User: Thioredoxin offers a shallow surface around its catalytic cysteines, where nonpolar side chains lie among charges and exposed backbone. How does a nanobody displace water there without leaving polar groups unpaired?

Target: MDLKNIENSNINLILEKNKVIILEFYTAWCPTCKMVAMALEEFEENHPEVFVLQVNADEFKDIANIYKVRTAPTILFIYHSNIYESHQGFIDVEELEEIINRIPKE

Starting nanobody: QVQLVEYGGGSVQAGGYLRLSCVASGSISSIFLMGWYRQAPGKERELVASILDTGRTYYADSVKGRFTISRDNAKNTVYLQMNSLKPEDTAVYYCAAGLSRYTNELYWGQGTQVTVSS

Here is the predicted structure of the unmutated complex.
């Protein structure tokens, strides 16, 4: 889901409602970001427990600054509203699954 | 230091076809991503298609089913087969290459003109 399509761009509500979030920062010119978007779509199909949120870093510069995002793509794995892991650059479905599986299952 | 040179641009009538190629040269150990962008007059440059070293592809919706991207990793060459060409495909086509999966740095070719007349 893209943040621009969420009412009032309310990222804080998403952080409250979801235990596990993948937060992907992208830019319009980024070809690697298109490949990551395809991997995220595939990942989502099998992981309903994970909320995938995509953020255009140029449209939401304030949010990108809060998370200290300097490059695209940047993928943040969020657990209970805190950054569990940060990844820069391309990531595929297998890597997404490996990182998610490391997050504590309580 | 990577140089990209495009070949195969030209003028065709609508419904026609063209095949573009792009050769990467220089100090290259590997190329993670190669792709094609295009820019029509007065428009922003847009991604047309890209392909990873693994063969995974992406196509813009506007070209899906008509264009095919492929690459030859041994020759550091990417191809774009353009079929069923439309006047809206008229643009300068740019080859791009990204050397690493960890960065978003792209090397660009000089571009080749594709003109599709009705």

Advisor: It has to fit both shape and chemistry, which we can examine by comparing each design with the template, the best design so far. Structures and outcomes alike come from computation, with no experiment behind them. Numbering is sequential along each chain and follows no antibody scheme.

User: Does Y58N, in CDR2, undermine what the template already does well?

Advisor: No, it is predicted to keep pace. Like tyrosine, the smaller asparagine rests against the target's helical K34, M35 and M38, so the ring seems dispensable. Binder Y37 also gains contact with target W29. The template stays unchanged.

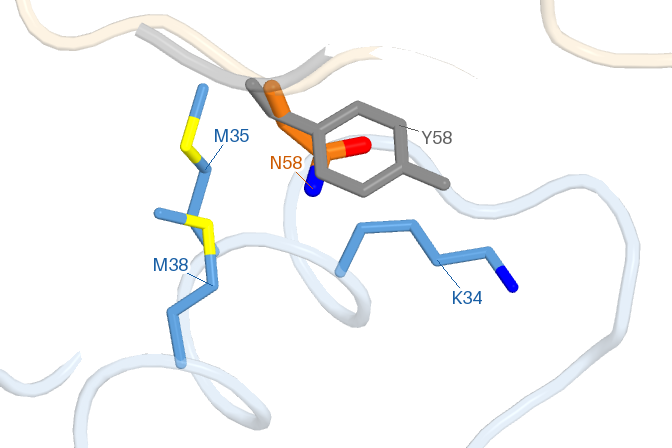
Y58N beside target K34, M35 and M38, with the old side chain gray, the new one orange and target residues blue. The close-ups each come from a single predicted structure, whose polar contacts are dashed; a bond that most other predictions lack is treated as absent in the text.

User: Does L106I, in CDR3, weaken binding?

Advisor: Yes, in the prediction it does. Either side chain meets target P31, but the nanobody shifts: its W108 reaches P31, while its L47 leaves P31 and its Y58 leaves target K34. Branching nearer the backbone may fit these surroundings poorly. The template keeps leucine.

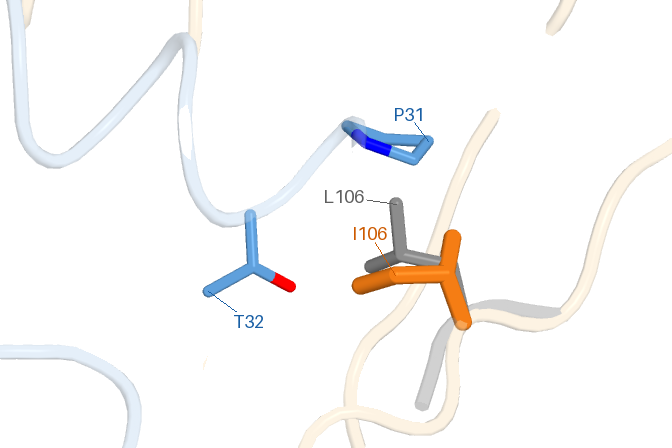
L106I near target P31 and T32, with the old binder laid onto the new pose.

User: Any binding penalty from R101S, in CDR3?

Advisor: None is predicted, and no bonus either. Serine gives up arginine's packing on target F90 and salt bridge to target E95, but preserves the backbone-to-backbone hydrogen bond with F90. A new salt bridge from binder R56 to target D92 may compensate. R101 stays.

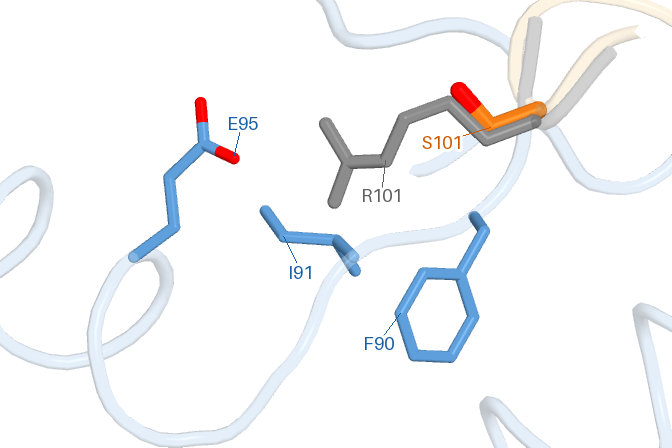
R101S beside target F90, I91 and E95.

User: Is the Y58Q design predicted to bind more strongly?

Advisor: No, it is predicted to bind far more weakly. Tyrosine covers target K34, M35 and M38, whereas the glutamine design cannot be placed reliably. The contacts don't explain why it differs so much from the closely related asparagine.

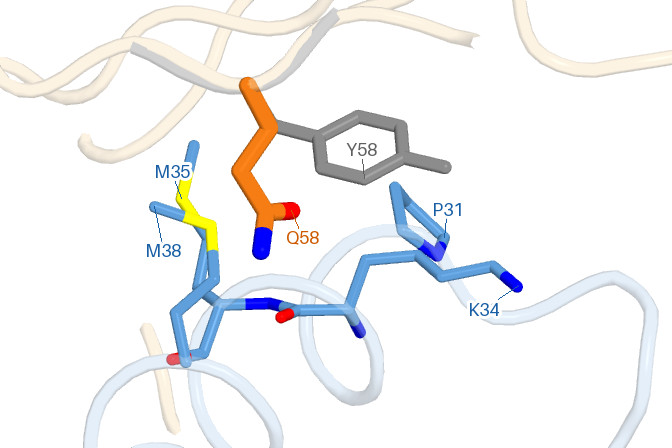
Y58Q laid onto the template's pose, near target P31, K34, M35 and M38.

User: Estimate whether Y58T improves, impairs or maintains binding.

Advisor: It is expected to impair binding severely. Tyrosine's contacts along the target helix give way to an uncertain pose. Threonine's branched shape may be awkward here, though that is only an inference.

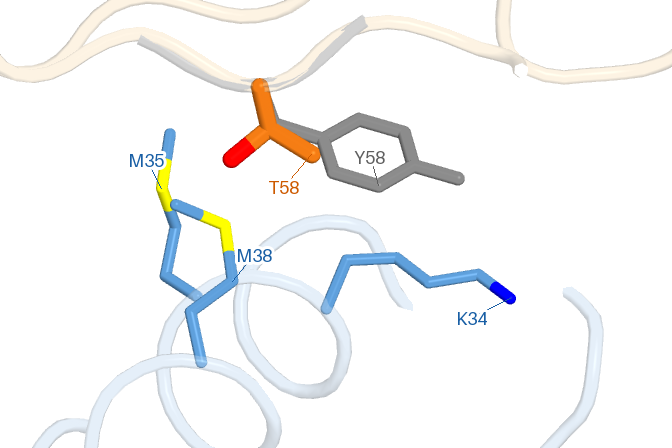
Y58T laid onto the template's pose, near target K34, M35 and M38.

User: Does Y58L undermine the template's hold?

Advisor: Yes, it undermines the modelled binding. Leucine keeps target M35 and M38 but misses K34, and binder L47 loses target P31. Binder R56 gains packing and a salt bridge with target D92, apparently too little to compensate. Being nonpolar seems insufficient at position 58.

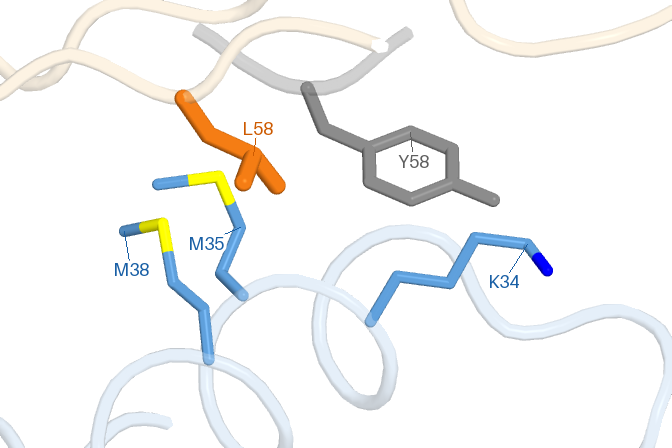
Y58L beside target K34, M35 and M38.

User: Do I51Y, L52V and R56I together, all in CDR2, weaken binding?

Advisor: Yes, predicted binding falls. In the template, L52 lies against target M35 and F90, I51 grazes M35, and R56 skims target M35, M38 and E42. The new design has no dependable pose. Shortening L52 could cost packing, but no single mutation can be blamed.

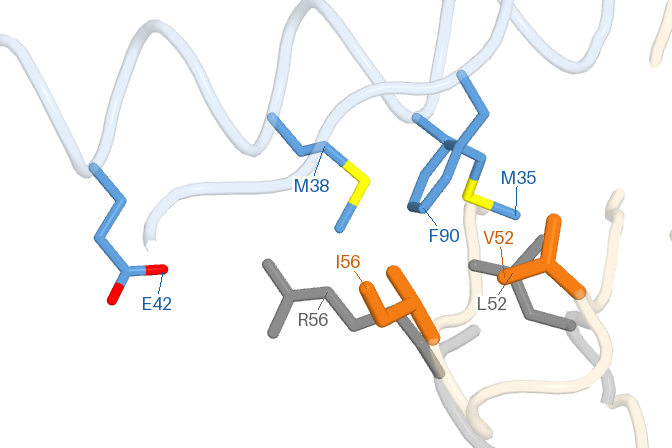
R56I and L52V near target M35, M38, E42 and F90.

User: Any penalty from L33I, in CDR1?

Advisor: None; it's a predicted bonus, and I33 enters the template. Both isomers sit on target P31, and the only contact change is that binder L47 loses target K34. Isoleucine may fit the proline ring better, but the contacts leave the gain unexplained.

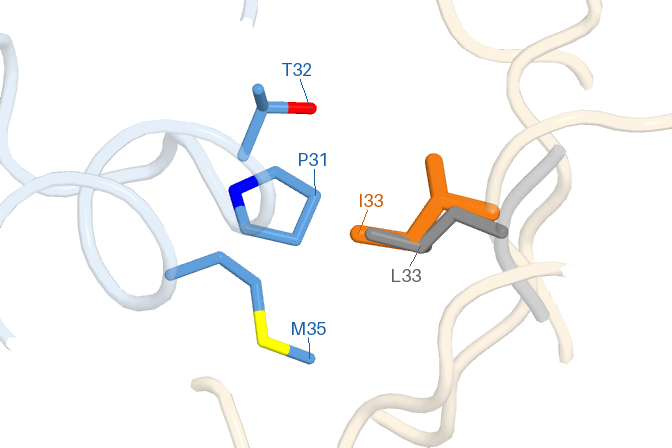
L33I beside target P31, T32 and M35.

User: Is a design with S50L in CDR2, plus G98E and T103P in CDR3, predicted to bind more strongly?

Advisor: Yes, its computed binding is stronger, and all three are carried forward. Where S50 only brushes target P31 and M35, leucine settles against both and K34. Neither G98 nor T103 has a steady partner, but E98 meets P31 and hydrogen-bonds to target T32, including its backbone, while P103 rests on target T71, Q88 and G89.

Elsewhere, binder Y37 gains target W29, binder L47 trades P31 for K34, and M35 gains binder R56 while losing binder Y58. Leucine plausibly fills a gap, and a carboxylate suits hydrogen-bond donors near the start of a helix, but the credit belongs to the group.

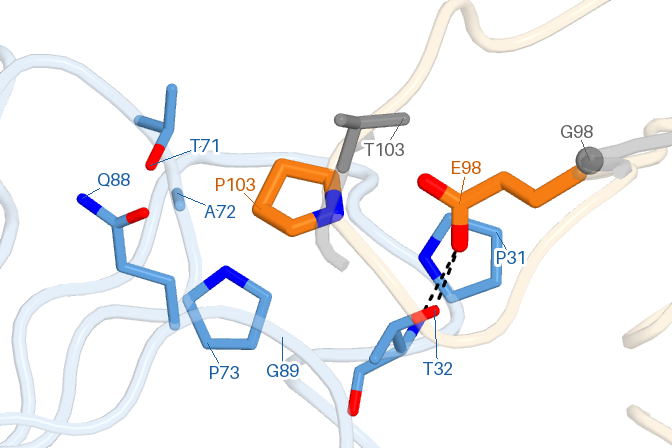
T103P and G98E among target P31, T32, T71, Q88 and G89.

User: Do L52D, Y58S and R101I together undermine this template?

Advisor: Yes, predicted binding drops sharply, and no convincing pose emerges. The original residues touch target K34, M35, M38, F90 and E95 between them. Putting aspartate's charge beside M35 and F90 could be costly, although the three effects can't be separated.

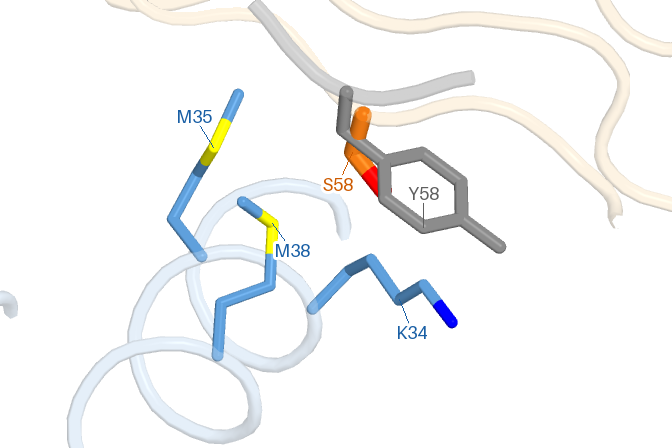
Y58S beside target K34, M35 and M38.

User: Does Y58R weaken binding?

Advisor: No, it strengthens predicted binding and joins the template. Tyrosine by now covers only target K34 and M38. Arginine lies along both, recovers M35 and hydrogen-bonds to the K34 backbone, suggesting that its long stem and polar tip each contribute. Binder I33 also gains M35, and binder R56 gains M38.

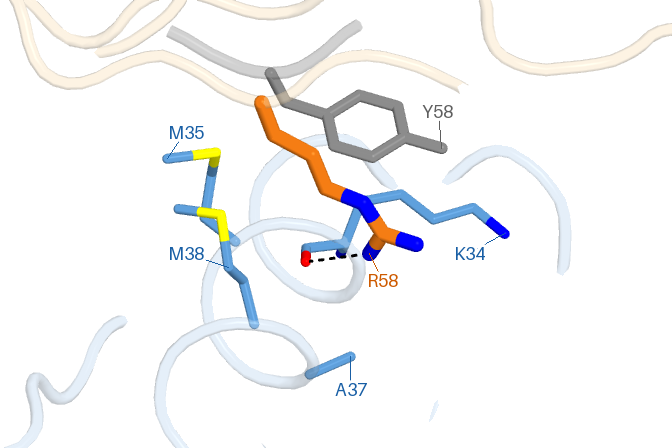
Y58R beside target K34, M35, A37 and M38.

User: Any penalty from the reversion L50S?

Advisor: Yes, a large predicted penalty. Leucine spans target P31, K34 and M35, and with serine the nanobody's placement becomes uncertain. This isolates one of the earlier trio: the template appears to depend on L50, probably because it buries surface that a small polar residue leaves open.

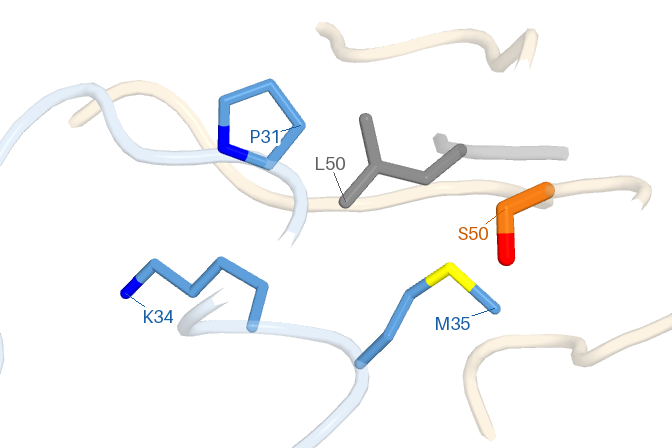
L50S beside target P31, K34 and M35.

User: Is the R101E design predicted to bind more strongly?

Advisor: No, far more weakly in the prediction. Arginine leans on target F90 and hydrogen-bonds to its backbone, while glutamate finds no lasting contact. Binder P103 loses target T71 and Q88, and binder Y37 loses target P31, though binder R56 pairs with target D92. Nearby acidic target residues such as E95 may repel the new charge.

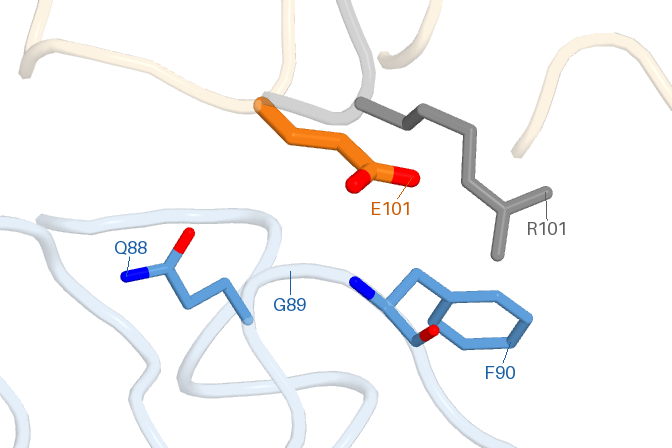
R101E near target Q88, G89 and F90, with the old binder laid onto the new pose.

User: Estimate whether R101T improves, impairs or maintains binding.

Advisor: It is expected to impair it. Threonine only skims target G89 and F90, without arginine's backbone bonding, and binder P103 leaves target T71, Q88 and G89. New links from binder R56 to target D92 and binder N104 to the target's A72 backbone don't make up the difference. Serine, tolerated in the starting template, keeps the F90 backbone bond, so that pairing may matter more than positive charge.

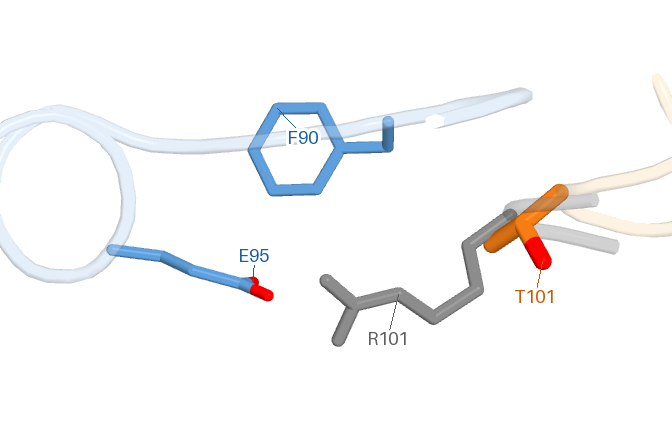
R101T beside target F90 and E95.

User: Does L52N undermine what the template does well?

Advisor: Yes, predicted binding suffers greatly. Leucine bridges target M35 and F90, but asparagine reaches only M35. Binder R58 also loses M35, while binder I33 gains target T32. An amide is probably a poor substitute between two nonpolar side chains.

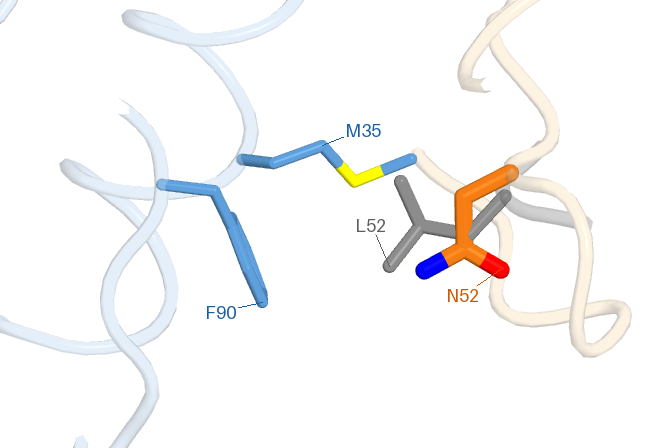
L52N beside target M35 and F90.

User: Do L50S, E98D and P103S together weaken binding?

Advisor: Yes, by a wide predicted margin, leaving no trustworthy pose. They alter the residues that cover target P31, K34 and M35, bond to T32 and rest on T71, Q88 and G89. L50S alone is already very damaging, so this says little about the other two.

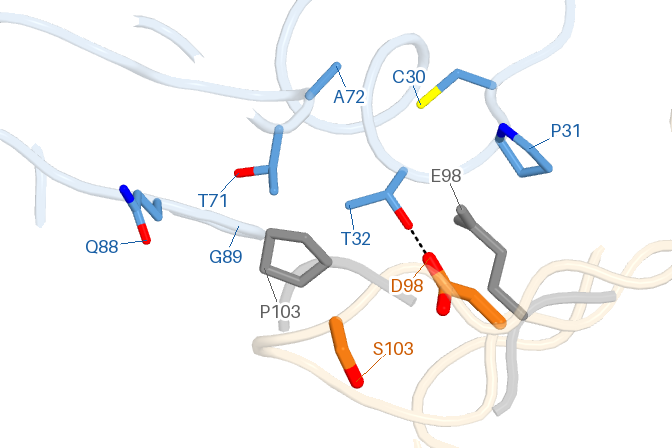
E98D and P103S among target P31, T32, T71, Q88 and G89.

User: Any penalty from R58T?

Advisor: Yes, a heavy one is predicted. Threonine retains target M35 and M38 but loses both the packing and the hydrogen bond at K34. Binder I33 moves from M35 to target T32, binder R56 leaves M38, and binder Y37 loses its bond to the target's W29 backbone. As with leucine here, missing K34 accompanies a decline.

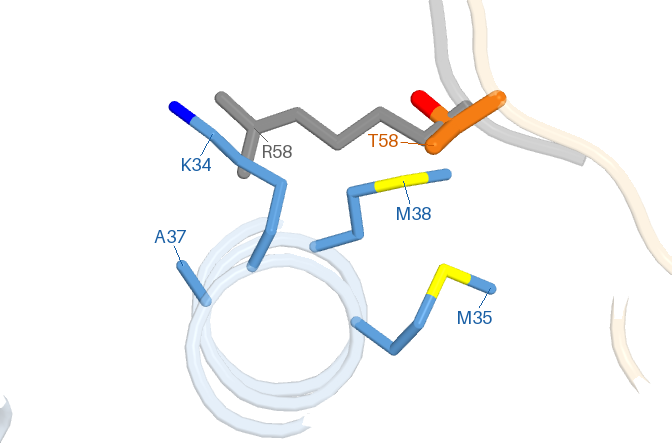
R58T beside target K34, M35, A37 and M38.

User: On the current template, is the L106I design predicted to bind more strongly?

Advisor: Yes, its modelled binding is stronger, and I106 is kept. Leucine touches target P31, while isoleucine touches both P31 and C30. The same mutation hurts the starting design, so the intervening changes may hold the nanobody where the branched shape fits.

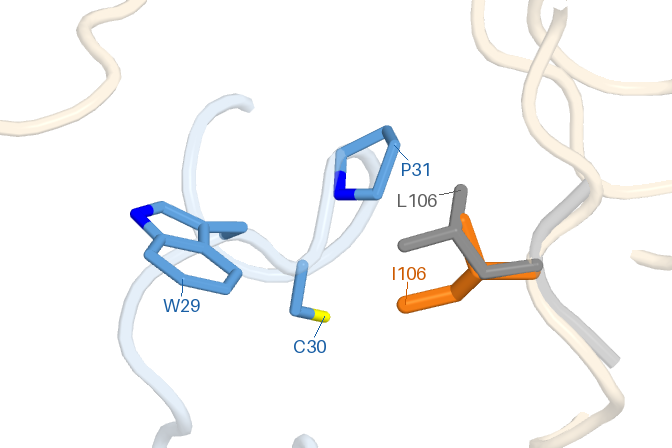
L106I beside target W29, C30 and P31.

User: Which design is best overall?

Advisor: That one, carrying L33I, S50L, Y58R, G98E, T103P and L106I. It is predicted to bind far better than the start, with a confidently modelled interface.

Final nanobody: QVQLVEYGGGSVQAGGYLRLSCVASGSISSIFIMGWYRQAPGKERELVALILDTGRTRYADSVKGRFTISRDNAKNTVYLQMNSLKPEDTAVYYCAAELSRYPNEIYWGQGTQVTVSS

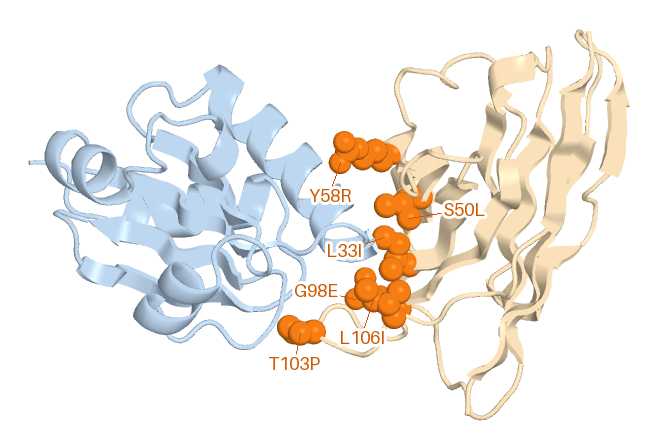
The final complex, with the target pale blue, the binder pale orange and side chains that differ from the start as orange spheres.

User: What does this target want from a binder?

Advisor: The predictions favor a nonpolar center: binder I33, L50 and I106 around target P31, with L50 also covering M35 and binder L52 joining M35 to F90. Binder F32 adds to the cover on F90, and framework Y37, R45 and W108 surround target W29.

Around that center they favor hydrogen bonds to the target's backbone, from binder E98 to T32, R58 to K34 and R101 to F90, with binder P103 against target T71, Q88 and G89. Support for E98 and P103 comes only from grouped mutations.

They disfavor small or polar replacements like serine at 50 and asparagine at 52, along with glutamine, threonine or leucine at 58 and glutamate or threonine at 101. At 106, the preferred shape depends on the rest of the interface.